The binder covers a patch of an ArsR family transcriptional regulator from Bacillales that takes in parts of several helices, a loop rich in asparagine and some strand tyrosines. Charged, polar and aromatic side chains lie close together on this surface. The binder is a helical miniprotein of 87 residues. All structures and binding outcomes described here are computed, not measured.

Target sequence: MDNDIKQAIGIFKALGEENRMKITKILVTENNLCCTEISRELESIAGSTLSHHLKILTECGILSTYKDGTYKYYQVDHELLKRFAPFVLE

Starting binder sequence: SREEVEEVKEEIDKVRELVKADSSSKAIRRQVSRVELKIELYGKATEEVKKKILNLQRLVRPNDKKVRKKDREEVEKTLQEIEKEIQ

Modelled complex:
Amino acid sequence: MDNDIKQAIGIFKALGEENRMKITKILVTENNLCCTEISRELESIAGSTLSHHLKILTECGILSTYKDGTYKYYQVDHELLKRFAPFVLE
Amino acid sequence: SREEVEEVKEEIDKVRELVKADSSSKAIRRQVSRVELKIELYGKATEEVKKKILNLQRLVRPNDKKVRKKDREEVEKTLQEIEKEIQ
């Protein structure tokens, strides 16, 4: 119980920011994008700010990363979102 | 269940239709992401299926306007492998 509540709080804090909500919805719509591609979808965000948001989303488990060549790709955890923030998947 | 498998196959068929129509890579990748979502939500995302979805997303590159003609056969092969694995 406490563990699930702590995880939920972290997820709600992460999604409680406009850009992080937008990033999450972008990846729900088109998964497995690199930082440059995510930035292109957002239209108006500084790269250092985007890196900060991606780190927050990754640390709470909403995103995971992998490297392919020189690029780092981000993907959403659909089961985590279904459990804690299902409206994002709609 | 059988209904869930058929729903995933319907979403896969939509990928096929987009490839056949020479749709943009962006449109195709969005539909692949819908396939991925359904597979994961229906509990069909084995490690083999996840690997094949990732291969598909590498074949349909986000920076390309269209799927490369040379890659179309591999896209179809990957879709068939996904369908086989979710049975």

At the outset, the binder's second helix runs from the target's Thr29, Glu30, Asn31 and Asn32 toward its His78, Lys82 and Leu89. The third helix and the following loop reach the target's Tyr66, Asp68, Glu37 and Arg40. Each design is made from, and compared with, the best one so far, called the template.

If the binder takes on tyrosine in place of Arg30 and isoleucine in place of Arg58, its engagement with the target will likely be severely impaired. In the template, Arg30 rests against the target's Thr29, and Arg58, on the third helix, forms a salt bridge with the target's Asp68. The mutant cannot be placed reliably, so its contacts are unknown. Isoleucine cannot keep the salt bridge, but either mutation could be responsible.

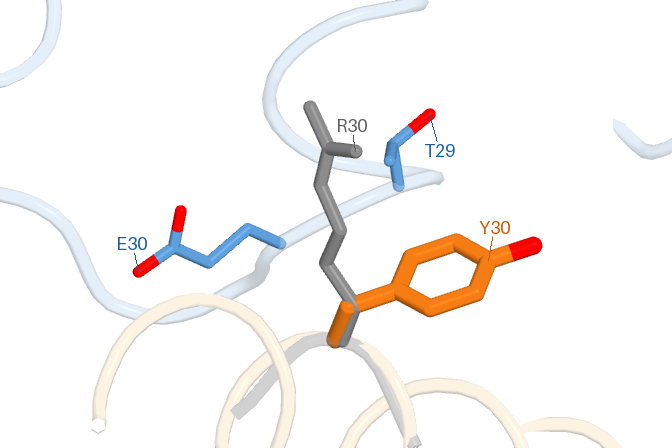
Tyrosine (orange) in place of binder Arg30 (gray), overlaid on the template's pose beside target Thr29 and Glu30 (blue). In every panel, a dashed line is a polar contact in that particular model; the text follows the consensus of the predictions, so the two can differ.

Binding after the introduction of tyrosine in place of both Arg29 and Leu41 is predicted to be far worse than the template's. The binder's Arg29 lies along the target's Glu30, pairs with its charge and hydrogen-bonds to the backbone of target Asn31 and Asn32. Further along the second helix, Leu41 touches the target's Lys82. No dependable binding mode emerges, plausibly because tyrosine lacks arginine's charge and its fan of hydrogen-bond donors, though the other mutation may contribute.

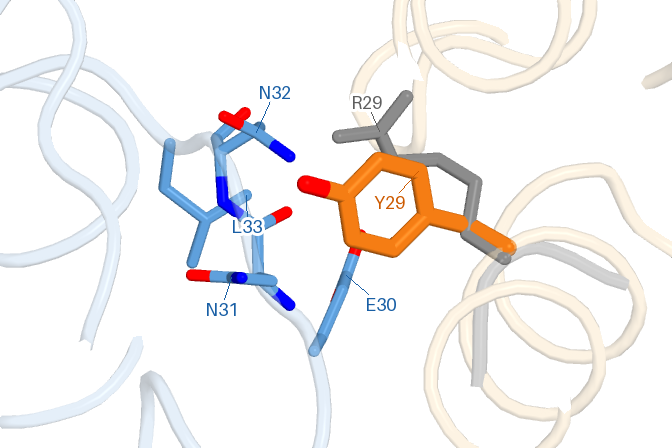
Tyrosine in place of binder Arg29, overlaid on the template's pose near target Glu30, Asn31, Asn32 and Leu33.

As a result of leucine in place of Lys44 and histidine in place of Asn63, predicted affinity increases. Both sit in binder loops, and position 44 has no lasting contact with the target before or after. Asn63 hydrogen-bonds to the target's Arg40, whereas the histidine only grazes target Glu37. Elsewhere, the binder's Arg58 settles against target Tyr66. These small shifts do not clearly explain the gain, and neither mutation can be credited alone. Both are carried forward in the new template.

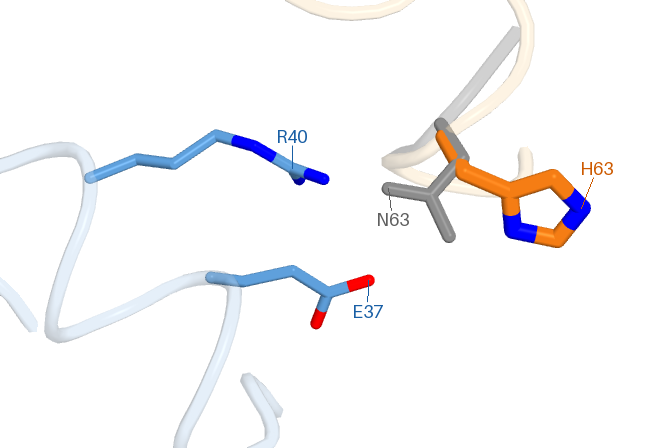
Histidine in place of binder Asn63, with target Glu37 and Arg40.

Following the introduction of lysine in place of Pro62, computed binding is essentially unaltered. Like the proline, this loop lysine leans on the target's Glu37, but it also brings a positive charge close to target Arg40. The binder's Ser33 and Arg61 gain contact with target Glu30 and Tyr73, respectively, while its Arg58 stops resting on target Tyr66. Gains and losses may cancel, and the template stays.

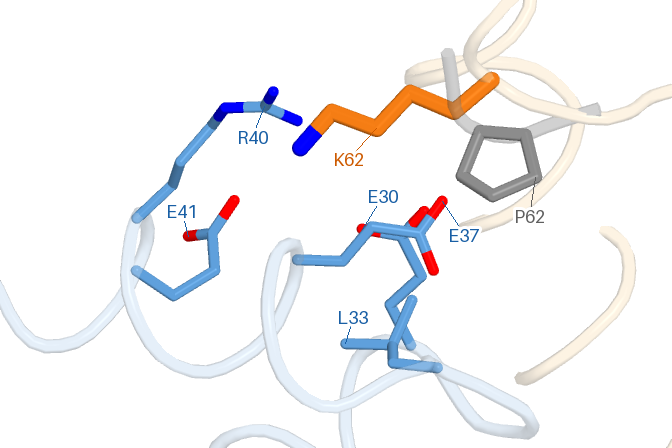
Lysine in place of binder Pro62, with target Glu37, Arg40 and Glu41.

With phenylalanine in place of Leu37 and aspartate in place of Glu40, the binder is expected to underperform the template by a wide margin. Locally, little seems lost: the phenylalanine meets the target's His78 and Leu89 as leucine does, and the aspartate keeps glutamate's contact with His78 and adds a hydrogen bond. However, the binder's Arg29 loses its bond to the backbone of target Asn31, and its Arg58 no longer lies against target Tyr66. A bulkier ring or a shorter acid may shift the second helix, although the contacts hardly account for so large a drop.

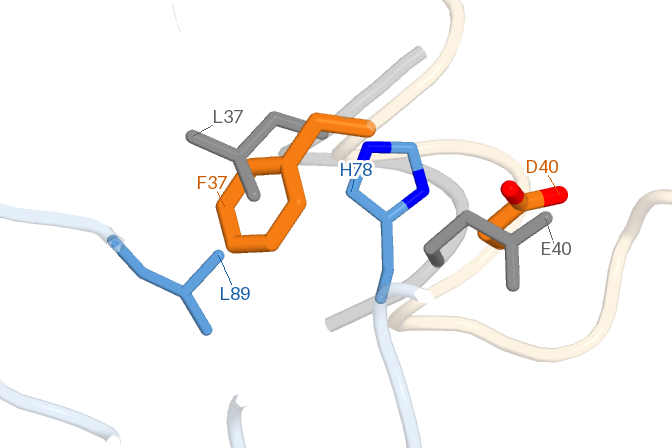
Phenylalanine in place of binder Leu37 and aspartate in place of binder Glu40, with target His78 and Leu89.

Carrying alanine in place of Arg29, the binder is predicted to bind far worse than the template. A methyl group can neither pair with the target's Glu30 nor reach the backbone of its Asn31 and Asn32, and the model finds no convincing complex. Because this mutation comes alone, it is direct evidence that the predicted interface depends on the arginine.

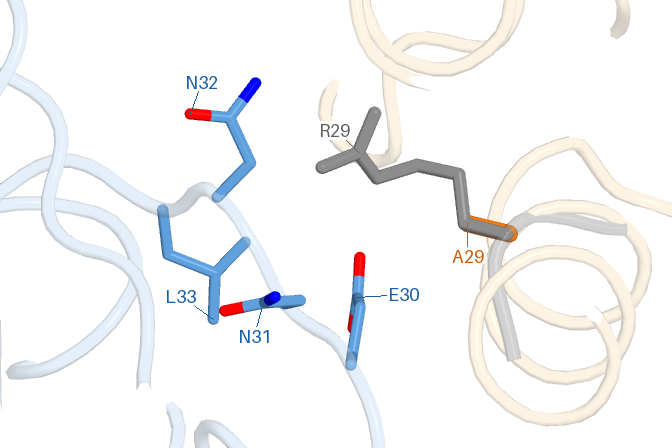
Alanine in place of binder Arg29, overlaid on the template's pose near target Glu30, Asn31, Asn32 and Leu33.

If the binder takes on alanine in place of Ser33, its engagement will likely be impaired. One helical turn from Arg29, this serine hydrogen-bonds to the backbone of the target's Asn31. Alanine has no hydroxyl and merely brushes the target from Val28 to Asn31. The binder's Glu40 also comes near the like charge of target Glu79, and its Arg58 gives up resting on target Tyr66. The missing hydrogen bond is the simplest explanation.

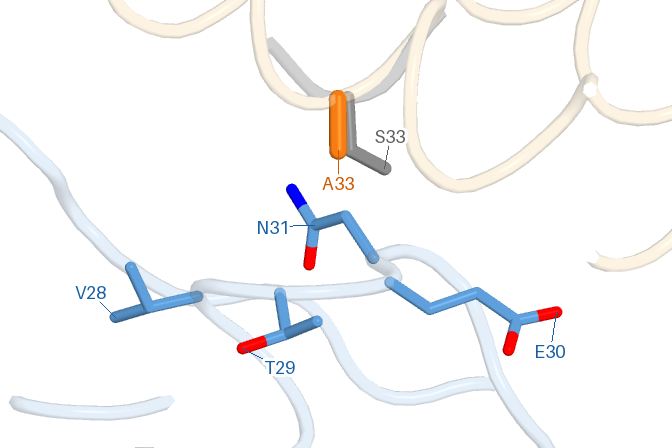
Alanine in place of binder Ser33, with target Val28, Thr29, Glu30 and Asn31.

Modelled binding after combining alanine in place of Ser33 with methionine in place of Pro62 is on par with the template's. The alanine again makes only faint contact, while the methionine extends proline's contact with target Glu37 to target Arg40. The binder's Arg61 gains a salt bridge to target Asp68 and lies against target Tyr73. Meanwhile, binder Lys26 loses its salt bridge to target Glu30, and binder Arg29 loses its bonds to the target backbone. Comparison with the previous design suggests that methionine offsets the alanine's cost, perhaps by shifting the grip toward the binder's loop. Neither mutation is kept.

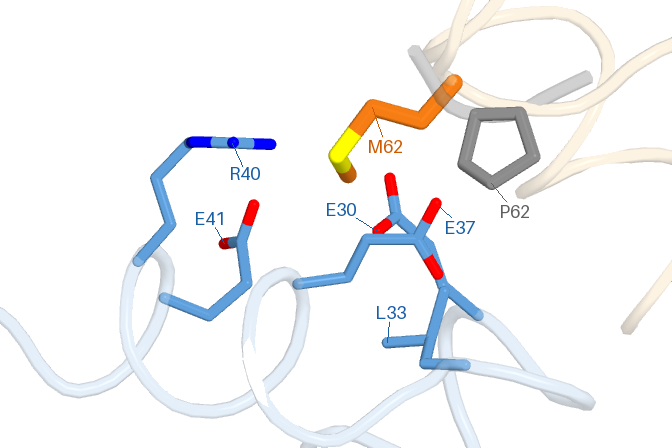
Methionine in place of binder Pro62, with target Glu37, Arg40 and Glu41.

As a result of leucine in place of Ser33, predicted affinity decreases sharply. The hydrogen bond to the target's Asn31 backbone becomes impossible, and the binder has no well-defined position. Since alanine also lacks that bond and costs less, leucine's bulk probably crowds a spot where the helix runs close to the target.

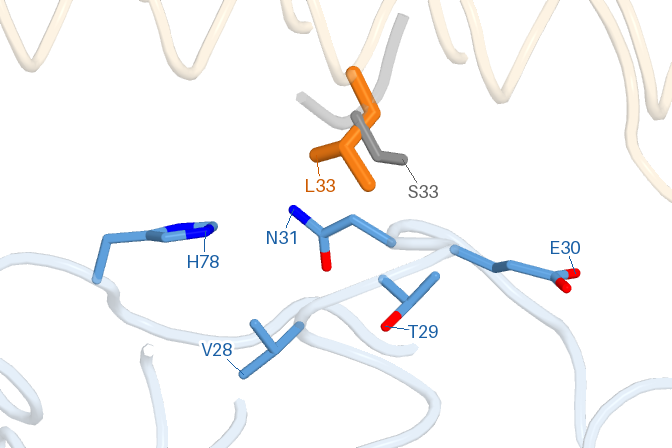
Leucine in place of binder Ser33, with target Val28, Thr29, Glu30, Asn31 and His78.

Following the introduction of asparagine in place of Ser33, computed binding is greatly reduced. Asparagine could in principle replace serine's hydrogen bond to target Asn31, yet no reliable complex forms. Together with alanine and leucine, this suggests that small size matters most here and that the hydroxyl is a further benefit.

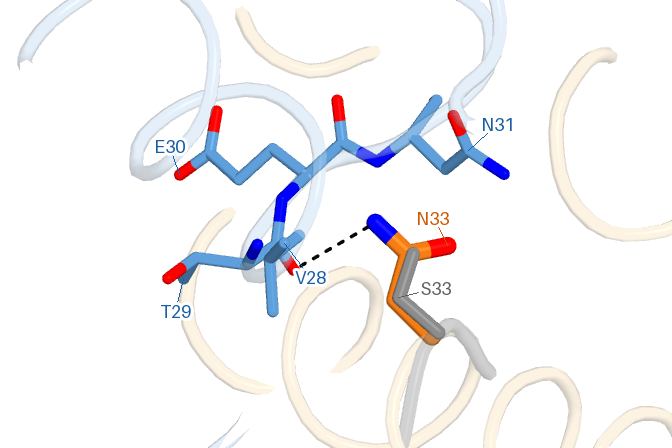
Asparagine in place of binder Ser33, with target Val28, Thr29, Glu30 and Asn31.

With threonine in place of Glu36 and phenylalanine in place of Arg58, the binder is expected to fall far short of the template. The binder's Glu36 hydrogen-bonds to target Asn31 and touches target His78. Its Arg58 lies against and hydrogen-bonds to target Tyr66 while pairing with target Asp68. Threonine may be too short, and phenylalanine has no polar group, but the mutant's placement is too uncertain to separate their effects.

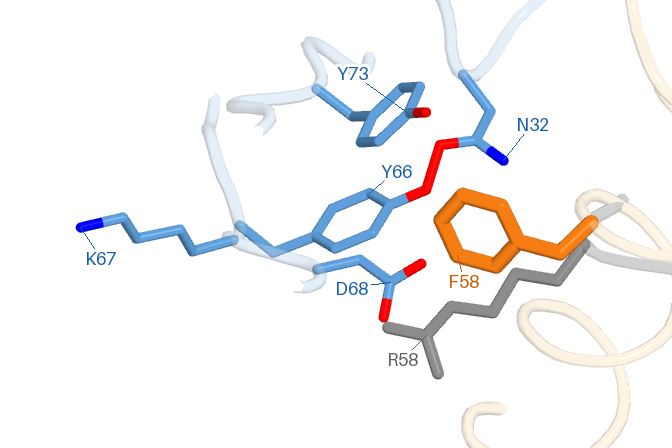
Phenylalanine in place of binder Arg58, with target Asn32, Tyr66, Asp68 and Tyr73.

Carrying proline in place of Arg58 and methionine in place of Arg61, the binder is predicted to bind much more weakly than the template. Arg61, in the loop, has no persistent target contact to lose, so suspicion falls on position 58. Proline there removes the links to target Tyr66 and Asp68 and may distort the third helix. No trustworthy structure is available to check this.

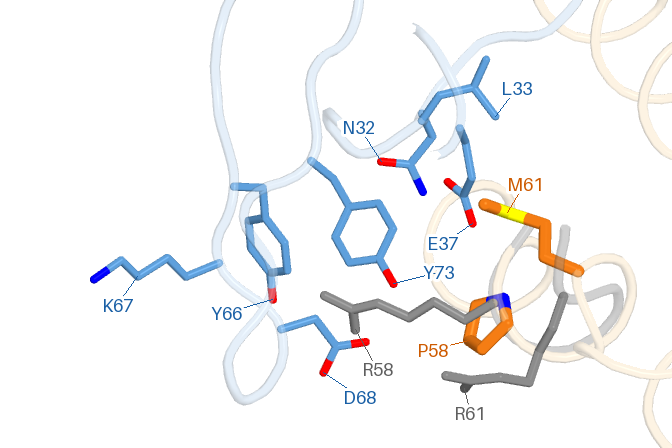
Proline in place of binder Arg58 and methionine in place of binder Arg61, overlaid on the template's pose near target Glu37, Tyr66, Asp68 and Tyr73.

If the binder takes on lysine in place of both Arg29 and Leu41, its engagement will likely be greatly impaired. The complex is poorly defined even though position 29 stays positive. Lysine's amine may be unable to serve target Glu30 and the Asn31 and Asn32 backbone at once. The other lysine also puts a like charge beside target Lys82, which Leu41 touches and hydrogen-bonds through its backbone, so the blame may be shared.

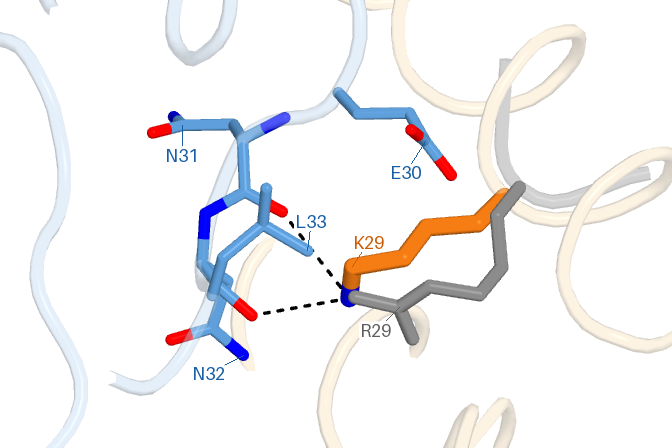
Lysine in place of binder Arg29, with target Glu30, Asn31, Asn32 and Leu33.

Binding after the introduction of valine in place of Lys26 and glutamate in place of Leu54 is predicted to be far worse than the template's. The binder's Lys26, on the second helix, forms salt bridges with target Glu30 and Glu41, which valine cannot do. Leu54, on the third helix, rests on target Tyr66, where a charged group may be less welcome. The mutant finds no settled position, and the two effects cannot be told apart.

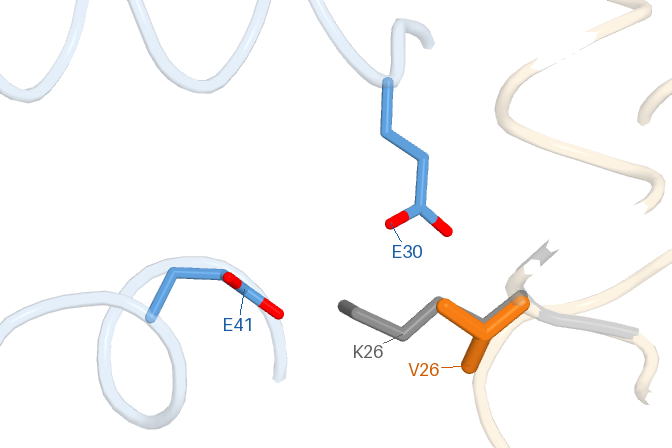
Valine in place of binder Lys26, overlaid on the template's pose near target Glu30 and Glu41.

As a result of glutamate in place of Leu41 and asparagine in place of Leu54, computed affinity decreases steeply. Glutamate might seem a natural partner for the target's Lys82, but the model yields no credible arrangement. Both mutations trade leucine for a polar side chain, so the loss of nonpolar contact with target Lys82 and Tyr66, or poorer packing within the binder, may be the cause.

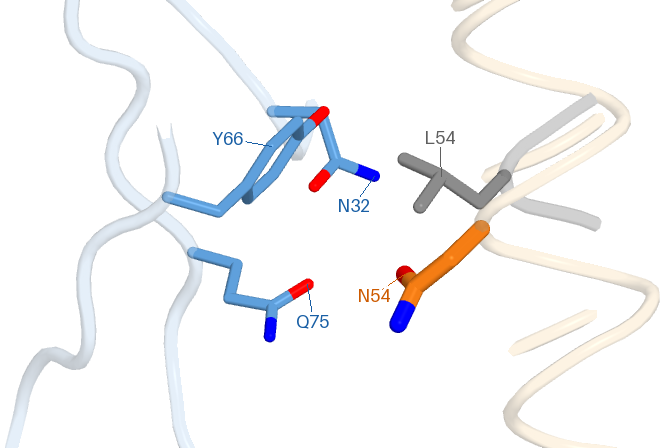
Asparagine in place of binder Leu54, with target Asn32, Tyr66 and Gln75.

Following the introduction of tyrosine in place of Glu40, predicted binding is enhanced. The binder's glutamate touches target His78, whereas the tyrosine lies against both His78 and its neighbor Glu79. The ring offers a broader surface and removes a negative charge from the vicinity of an acidic target residue, and either effect could explain the gain. This mutation joins the template.

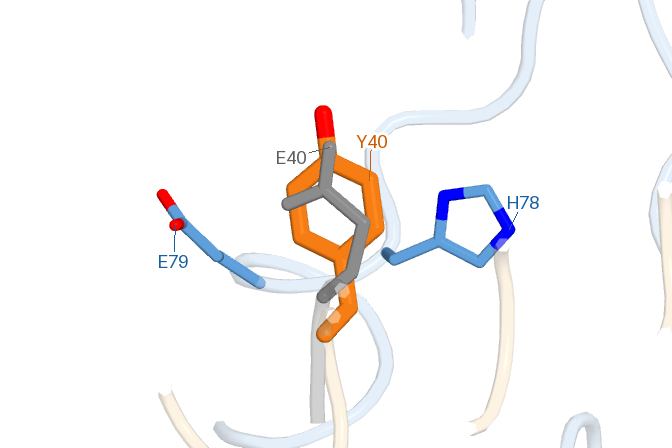
Tyrosine in place of binder Glu40, with target His78 and Glu79.

With tyrosine in place of Gln57 and proline in place of Arg61, the binder is expected to outbind the template. On the third helix, Gln57 touches the target's Asn32, while the tyrosine spreads over both Asn31 and Asn32, as suits a flat ring against planar amides. Position 61 makes no regular target contact in either form, though proline may stiffen the binder's loop. Their separate contributions are unknown, and both are carried forward.

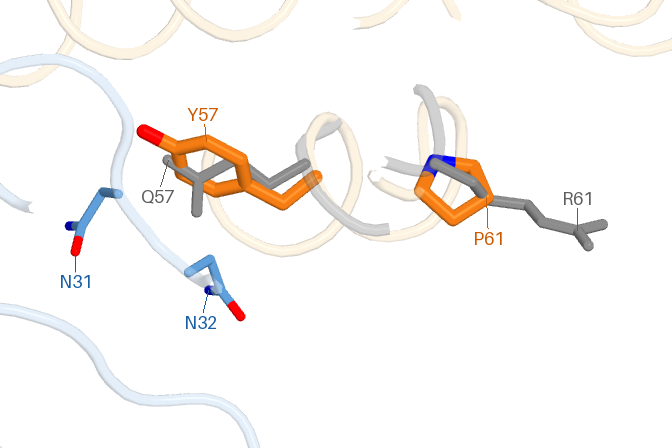
Tyrosine in place of binder Gln57 and proline in place of binder Arg61, with target Asn31 and Asn32.

Carrying isoleucine in place of Arg30 and asparagine in place of Leu54, the binder is predicted to bind worse than the template. The isoleucine keeps arginine's contact with target Thr29 and Glu30. Leu54 by now only skims target Asn32, and the asparagine hydrogen-bonds to target Gln75 instead. Further off, the binder's Pro62 and His63 stop resting on target Tyr73 and Tyr71, respectively. That loosening of the loop may outweigh the new bond, though it cannot be traced to either mutation.

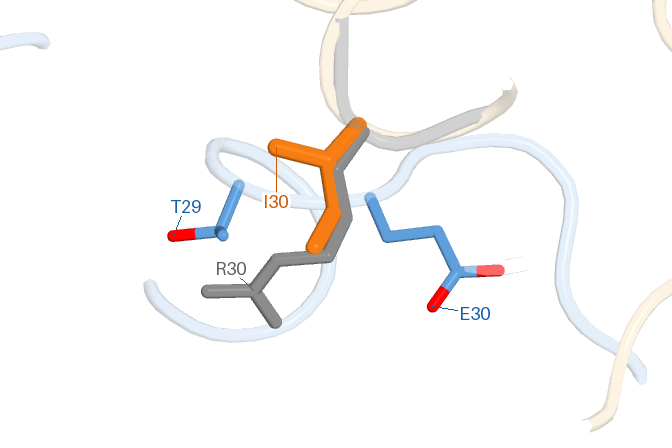
Isoleucine in place of binder Arg30, with target Thr29 and Glu30.

If the binder takes on phenylalanine in place of Arg30 and methionine in place of Glu36, its engagement will likely be severely impaired. Methionine cannot reproduce glutamate's hydrogen bond to target Asn31, and a rigid ring may fit poorly where arginine lies along target Thr29 and Glu30. The binder's position is again unresolved, leaving both explanations open.

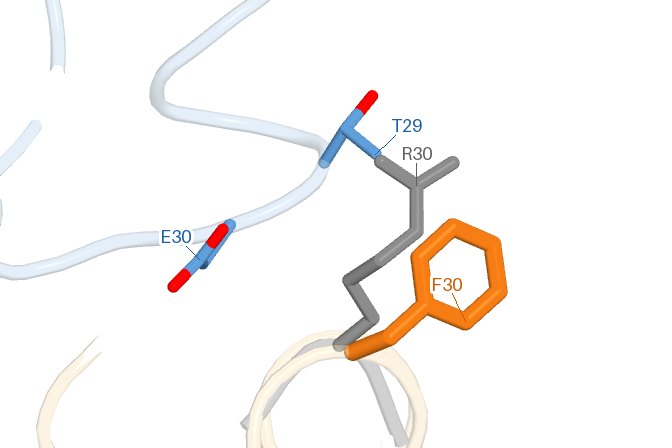
Phenylalanine in place of binder Arg30, overlaid on the template's pose near target Thr29 and Glu30.

The best design overall therefore has tyrosine in place of Glu40, leucine in place of Lys44, tyrosine in place of Gln57, proline in place of Arg61 and histidine in place of Asn63. It is predicted to bind far better than the starting binder, and its interface is modelled with confidence. In this complex, binder His63 hydrogen-bonds to target Glu37 and Tyr73 and rests on target Tyr71, while binder Lys50 forms a salt bridge with target Glu79.

Final binder sequence: SREEVEEVKEEIDKVRELVKADSSSKAIRRQVSRVELKIYLYGLATEEVKKKILNLYRLVPPHDKKVRKKDREEVEKTLQEIEKEIQ

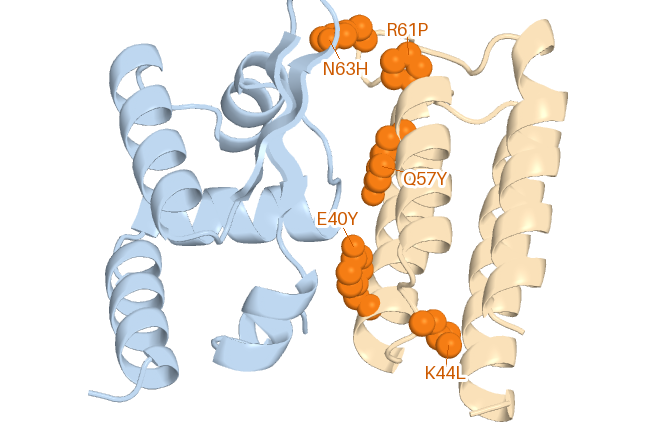
The whole final complex, with the target pale blue, the binder pale orange and the side chains that differ from the start as orange spheres.

The predictions favor a binder that fits closely around the target's loop from Glu30 to Asn32. The clearest requirements are arginine at binder position 29, which supplies charge and backbone hydrogen bonds together, and a small residue at 33, preferably serine. Tyrosine is favored at 40, against target His78 and Glu79. So is tyrosine at 57, over the target's asparagines, together with proline at 61, as is histidine at 63 together with leucine at 44. Binder position 62 is more forgiving, accommodating proline, lysine or methionine.

On the weaker evidence of paired mutations, the predictions also favor keeping the binder's Lys26 beside the target's glutamates, its Arg30 along target Thr29, its Glu36 bonded to target Asn31, its Arg58 against target Tyr66, and its leucines at 37, 41 and 54. They argue against replacing Arg29 or enlarging Ser33 and, more tentatively, against aromatic rings at binder position 30, polar or charged side chains at 41 and 54, and nonpolar ones or proline at 58.